# Shaping a minibinder for lipid A deacylase

Our target was lipid A deacylase from Wohlfahrtiimonas.

Target sequence, possibly a single domain of the protein: MLATMVAASVNLASAWQLEVSAGHTGQSENTFRIGARSPWEGKYFDTSVGYLSGYWDVAYTYWEKGKYGKDVSSISLSPVLTYNFYTGSGMEPFIELGVGIAAFSKTKVGDQNLGSSVNFEDRIGIGATIGAHTFGARAIHYSNAGLKRPNEGIESYALYYAYEF

Starting binder: DIAEILKTNIRKVFKVIDKEAKIFLLDVIDVLEKNKGKSSEEVRKAILPVAKTFVTNLISQVVPLIKEFIEKVKKELQ

Predicted starting complex, target first:
């Protein structure tokens, strides 16, 4: 009940974005991600240099097998903060920083034992938006932050593309 | 080289994010338990200071790490 009430108080933007991503783990197994993004409508600390904004991200990630021999799926939900730069052109470069949660179909992913099916999803990245198109590069780290053992963690280093409808 | 700079500095950022996210999660759980049975507005008001602390602590620690990373990359490219 309480989680439902908190979720119901979140306002989603009218626009949405579809993202696709391909990358690899720190152990060189492939990762593929597809997601939906809901950009925040507000611009904060809006100056001649840039502005702070963000998006909600819901995504599915496919993790190719490593030494544990099984492919893995994950679903994640993350708020992502962006700082967006004005350039005087049609291009807005940005830096992103996010933290959220992810649920994995298995606790052993690629070559890593995460120790938990539920983990934090930490991201940092850079990119640029031109009209409806966004291109970026990011590193994402998954760990349970020591709430369970083991906590080897796993990374995805990826390029991504997003389109805004 | 740039790959080592990237790996080293990104790990510092992730360490900060993990630490602050754990604190935030535990603080939110505590607030929710202490405010069980209250209205959604009362709960939102109780969570707001916790969220502000989380964002403030995260940004204040991550921004210097990003600045350090940028300077290292600049030096390497010269």
């Amino acid at each position: 009940m309480l989680a439902t009430m908190v979720a119901a108080s979140v306002n989603l933007a009218s626009a949405w974005q579809l993202e696709v991503s391909a990358g690899h783990t720190g152990q060189s197994e492939n990762t593929f991600r597809i997601g939906a993004r809901s950009p925040w409508e507000g611009k904060y600390f809006d100056t001649s240099v840039g502005y702070l904004s963000g998006y909600w991200d819901v995504a599915y990630t496919y993790w190719e097998k490593g030494k544990y021999g099984k492919d893995v799926s994950s679903i994640s939900l993350s708020p992502v903060l962006t700082y967006n730069f004005y350039t005087g052109s049609g291009m807005e470069p940005f830096i992103e920083l996010g933290v959220g949660i992810a649920a994995f179909s298995k606790t052993k992913v690629g070559d890593q034992n995460l120790g938990s099916s539920v983990n934090f999803e930490d991201r940092i990245g850079i990119g640029a938006t031109i009209g409806a198109h966004t291109f970026g590069a990011r590193a994402i780290h998954y760990s349970n932050a020591g709430l369970k053992r083991p906590n080897e963690g796993i990374e995805s280093y990826a390029l991504y593309y997003a389109y805004e409808f | 080289d740039i790959a080592e700079i990237l790996k080293t500095n990104i790990r510092k950022v992730f360490k900060v994010i993990d630490k602050e996210a754990k604190i935030f999660l535990l603080d939110v759980i505590d607030v929710l338990e202490k405010n069980k049975g209250k209205s959604s507005e009362e709960v939102r008001k109780a969570i707001l200071p916790v969220a502000k602390t989380f964002v403030t602590n995260l940004i204040s620690q991550v921004v210097p790490l990003i600045k350090e990373f940028i300077e290292k990359v600049k030096k390497e490219l010269q």

Every structure and every change in binding here was predicted by computer, and none was measured.

## 1. A21G

We began with the starting binder as our reference, the design to beat. In its first helix, Ala21 rested against the target's Phe120, and the swap A21G removed its methyl group. Modeling suggested that the binder lost affinity for the target.

The design could not be placed on the target reliably, and we kept the reference. Glycine offers no side chain for packing and tends to loosen a helix, so either effect may have contributed.

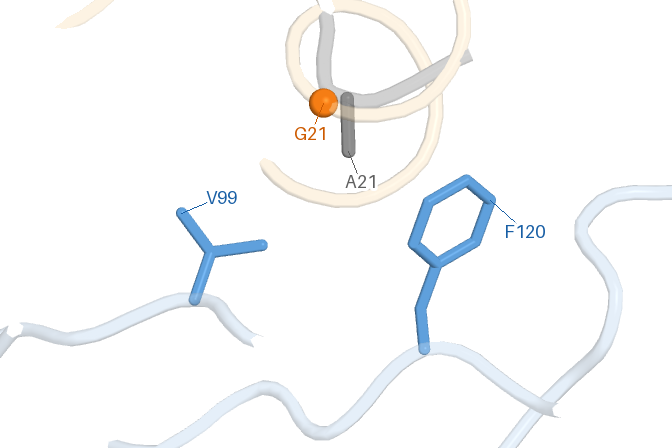
A21G laid onto the reference's pose, with the old side chain in gray, the new residue in orange and the target's Val99 and Phe120 in blue. Here and below, any dashes link polar atoms that lie close in one sampled model; the text follows the consensus of the predictions, so the two can differ.

## 2. L58Y

Over in the binder's second helix, Leu58 only grazed the target's Leu97. Evaluating L58Y suggested poorer binding, so the leucine stayed.

No dependable picture of the complex emerged. Perhaps tyrosine's rigid ring and polar hydroxyl were awkward to fit beside this greasy patch, since a light contact need not mean spare room.

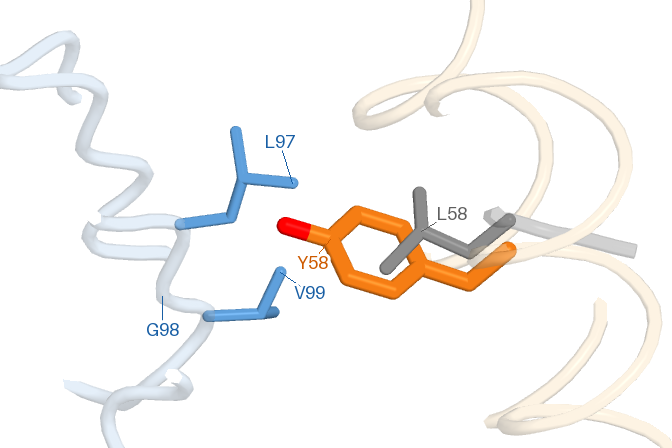
L58Y beside the target's Leu97, Gly98 and Val99.

## 3. F14I

The binder's Phe14, in the first helix, lay across the target's strands, touching Asp122, Arg123, Ile124, Ala139, Ile140 and His141. With F14I, the prediction was a binder likely looser than the reference.

Its position on the target was uncertain, and the swap was dropped. Isoleucine is hydrophobic too, but it is shorter and branched, and probably could not cover the surface that the flat ring had.

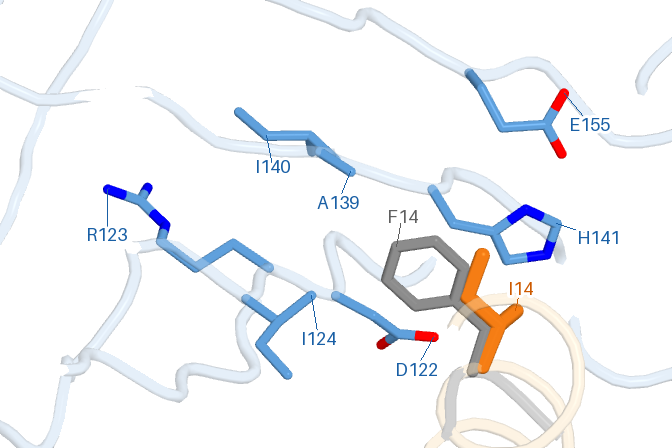
F14I laid onto the reference's pose, among the target's Asp122, Arg123, Ile124, Ala139, Ile140 and His141.

## 4. K22H

Farther along that helix, the binder's Lys22 leaned on Ala145 and Leu147 in a target loop. K22H was a predicted loss for binding.

We kept lysine, and had no trustworthy arrangement of the histidine design to inspect. Lysine's long, flexible carbon chain can serve as a packing surface, and a compact imidazole may have lacked the reach.

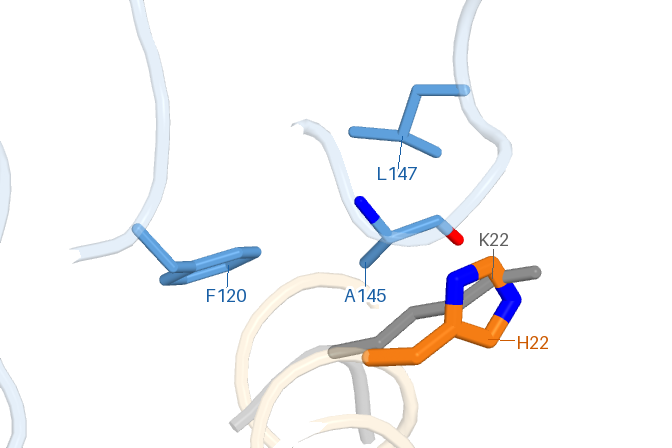
K22H near the target's Phe120, Ala145 and Leu147.

## 5. K52V

Lys52, in the binder's second helix, had no consistent contact with the target. The computed outcome of K52V for engagement of the target was an improvement.

Val52 settled against Ala3 and Val6 in a target helix. Elsewhere, the binder's Leu48 picked up the target's Ala7, and its Ile59 met the target's Leu81. A small nonpolar side chain plausibly suited this hydrophobic surface better than a charged one, helping its neighbors to engage. This design became the reference.

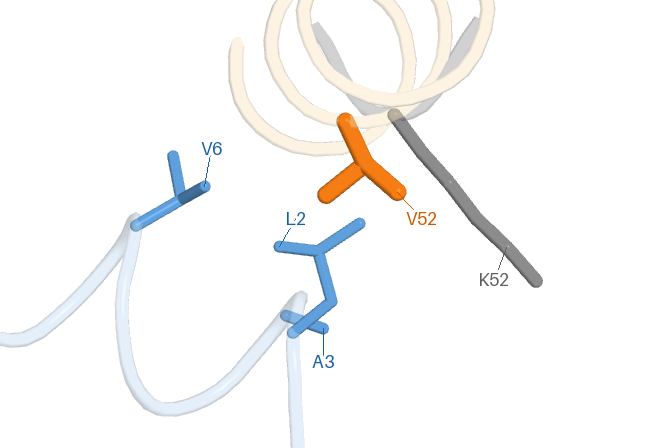
K52V with the target's Leu2, Ala3 and Val6.

## 6. I59N

The binder's Ile59, also in the second helix, now touched Leu81 on a target strand. With I59N built in, the target was expected to find the binder a far looser partner.

No bound arrangement could be trusted, and isoleucine stayed. Asparagine is similar in size, so polarity was the likelier trouble: an amide finds no hydrogen-bond partner in a leucine side chain.

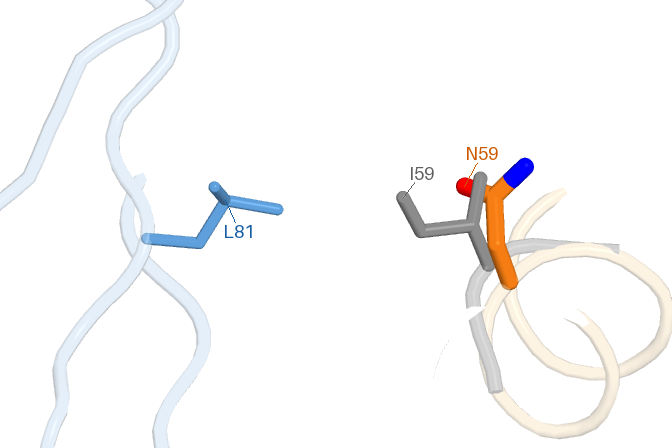
I59N next to the target's Leu81.

## 7. F14N

We came back to the binder's Phe14, spread over the target's strands around Ile124 and His141. Modeling suggested that, upon F14N, the binder lost a great deal of affinity.

Again the complex was uncertain, and we kept the ring. Both isoleucine and asparagine had fallen short here, which hinted that the site favored a broad, nonpolar face.

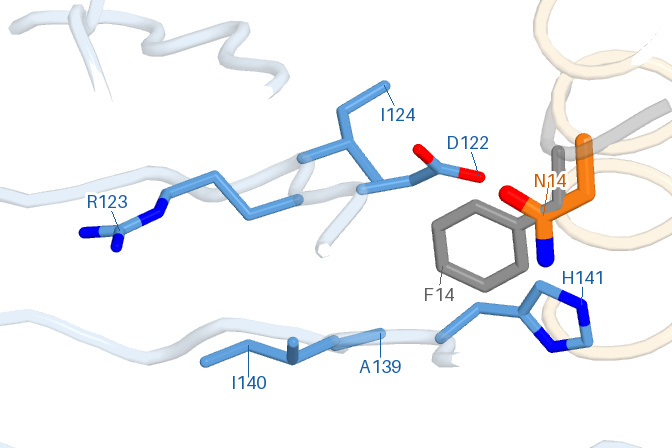
F14N laid onto the reference's pose, with the target's Asp122, Arg123, Ile124, Ala139, Ile140 and His141.

## 8. L48Y

In the second helix, the binder's Leu48 sat against the target's Val6 and Ala7. Evaluating L48Y suggested essentially unchanged binding in the model.

Tyrosine kept those partners, reached the target's Ala3 and formed a hydrogen bond to its backbone. The added contacts brought no clear benefit, perhaps because that bond merely replaced one with water. The reference kept leucine.

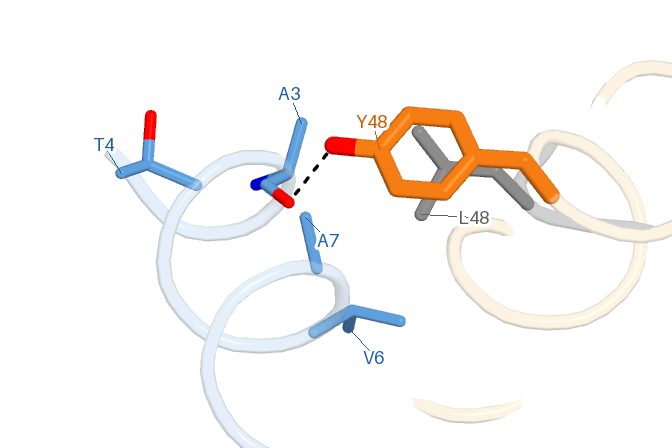
L48Y alongside the target's Ala3, Thr4, Val6 and Ala7.

## 9. V52F

One turn along, the binder's Val52 was tucked against the target's Ala3 and Val6. For V52F, the prediction was a binder likely looser than the reference.

Phenylalanine touched the target's Leu2 instead, and the binder's Leu48 lost contact with the target's Ala7. Valine, which we retained, had now outdone both lysine and phenylalanine, suggesting that this spot suited something compact as well as hydrophobic.

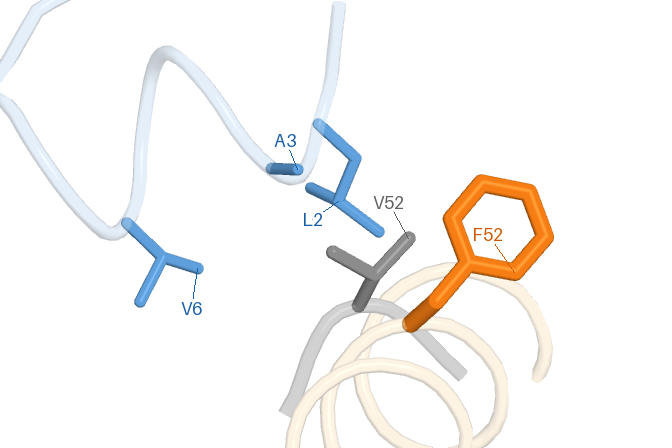
V52F with the target's Leu2, Ala3 and Val6.

## 10. D18H

Back in the first helix, the binder's Asp18 hydrogen-bonded to the target's Ser143 and touched Ala145, while sitting near another negative charge, the target's Asp122. D18H was a large predicted loss for binding.

The design had no reliable placement, and aspartate stayed. Histidine should have eased the charge repulsion, but its bulkier ring may have disrupted the close polar fit around Ser143.

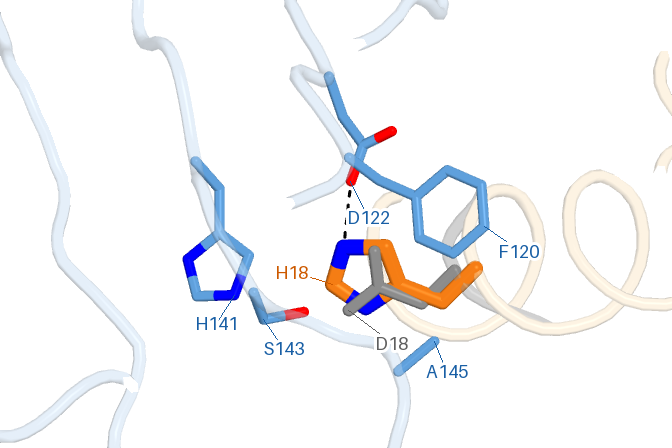
D18H among the target's Phe120, Asp122, His141, Ser143 and Ala145.

## 11. N9F

Earlier in the same helix, the binder's Asn9 made no lasting contact with the target. The modeled outcome of N9F for engagement was a large improvement.

Phe9 lay against the target's Ile124, which the binder's Val13 also touched. The ring probably extended the hydrophobic interface to a surface that asparagine had left unused. This design, carrying K52V and N9F, became the reference.

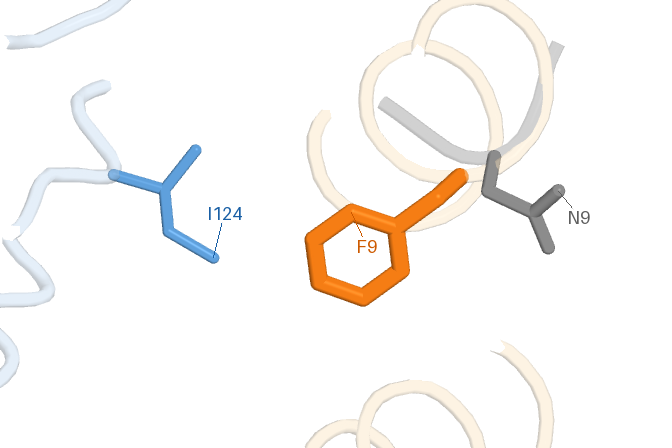
N9F beside the target's Ile124.

## 12. T56V

Thr56, in the binder's second helix, just brushed the target's Leu2. With T56V built in, the target was expected to find the binder much the same partner.

Valine made the same glancing contact. Trading a hydroxyl for a methyl presumably mattered little at the fringe of the interface, and we kept threonine.

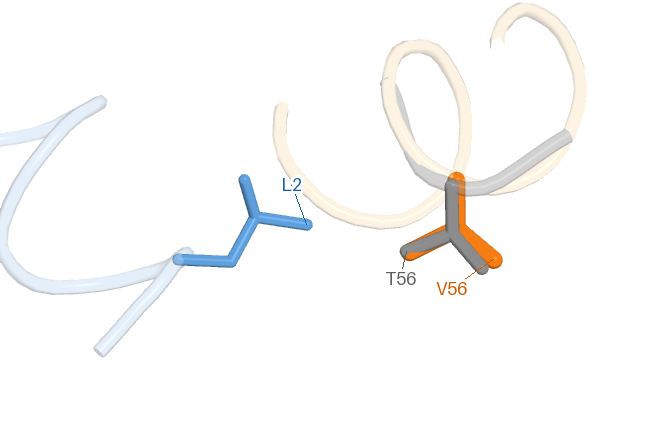
T56V near the target's Leu2.

## 13. D18T

We returned to the binder's Asp18, still bonded to the target's Ser143, touching Ala145 and close to Asp122. Modeling suggested that, upon D18T, the binder lost affinity.

Thr18 hydrogen-bonded to Asp122 and still touched Ala145, which the binder's Lys22 now reached too, but the bond to Ser143 was gone. Taken with the histidine design, this suggested that aspartate's particular hydrogen bonding outweighed the cost of a nearby like charge. The reference stood.

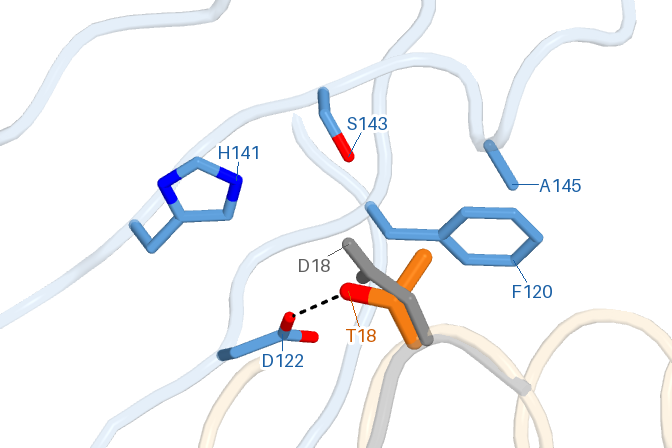
D18T among the target's Phe120, Asp122, His141, Ser143 and Ala145.

## 14. I17Q

Next door, the binder's Ile17 pressed against the target's Leu97, Val99 and Asp122. Evaluating I17Q gave a prediction of much better binding.

Gln17 preserved those contacts and added hydrogen bonds to the backbone of the target's Gly98 and Arg123. The binder's Leu58 gained the target's Val99, although its Phe14 let go of the target's Arg123 and Ile124. Glutamine likely worked because its carbon stem could still pack while its amide reached backbone groups that isoleucine cannot bond with. The swap joined the reference.

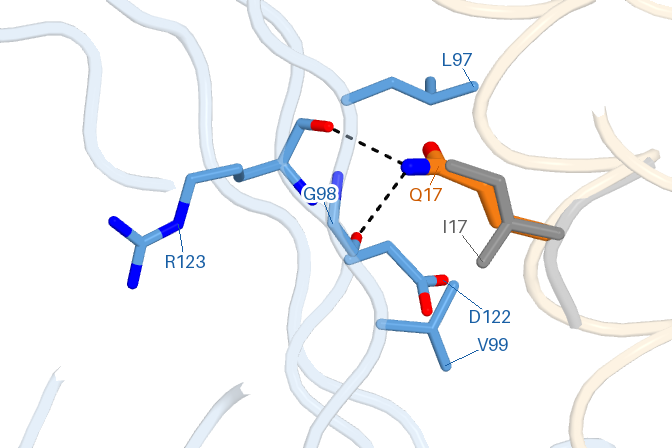
I17Q with the target's Leu97, Gly98, Val99, Asp122 and Arg123.

## 15. L25F

Leu25, in the binder's first helix, rested on the target's Phe120. With L25F, the prediction was a binder likely on par with the reference.

Phe25 kept that contact and also reached the target's Leu147. Leucine apparently supplied enough packing already, and the swap was not carried forward.

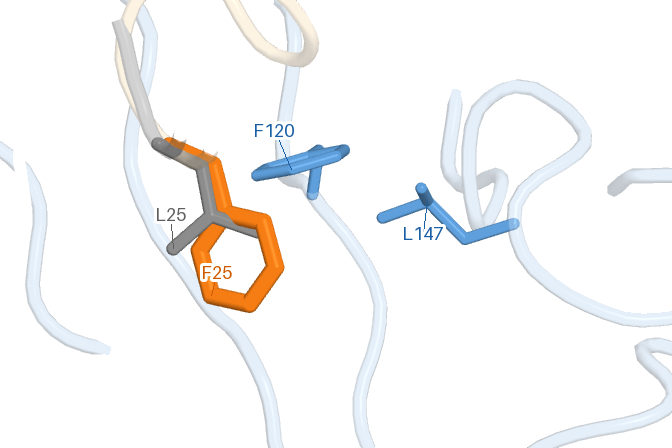
L25F beside the target's Phe120 and Leu147.

## What the target favored

The best design overall carried N9F, I17Q and K52V. It was predicted to bind far better than the starting binder, with a confidently modeled interface.

Final sequence: DIAEILKTFIRKVFKVQDKEAKIFLLDVIDVLEKNKGKSSEEVRKAILPVAVTFVTNLISQVVPLIKEFIEKVKKELQ

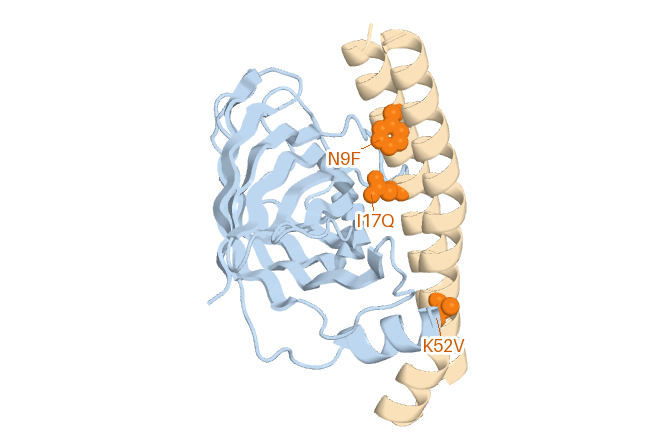
The whole final complex, with the target in pale blue, the binder in pale orange and the side chains from N9F, I17Q and K52V as orange spheres.

So what did this target want? On the binder's first helix, the predictions favored aromatic rings at positions 9 and 14, the former against the target's Ile124 and the latter over the strand bearing Ala139 and His141. They also favored well-placed polar groups: glutamine at 17 to reach the target's backbone, and aspartate at 18 to bond with its His141 and Ser143. Beyond these, the binder's Ala21 and a sizable hydrophobic residue at 25 covered the target's Phe120, while Lys22 reached the target's loop at Leu147.

On the second helix, the predictions favored aliphatic side chains: a compact valine at 52 against the target's helix, leucine at 58 against its Leu97 and Val99, and isoleucine at 59 against its Leu81.

They argued against giving up the ring at 14, replacing Asp18 with histidine or threonine, and placing glycine at 21, histidine at 22, aromatic bulk at 52 or 58, or a polar amide at 59. Larger rings at 25 and 48 and a valine at 56 were tolerated, but brought no predicted gain in binding.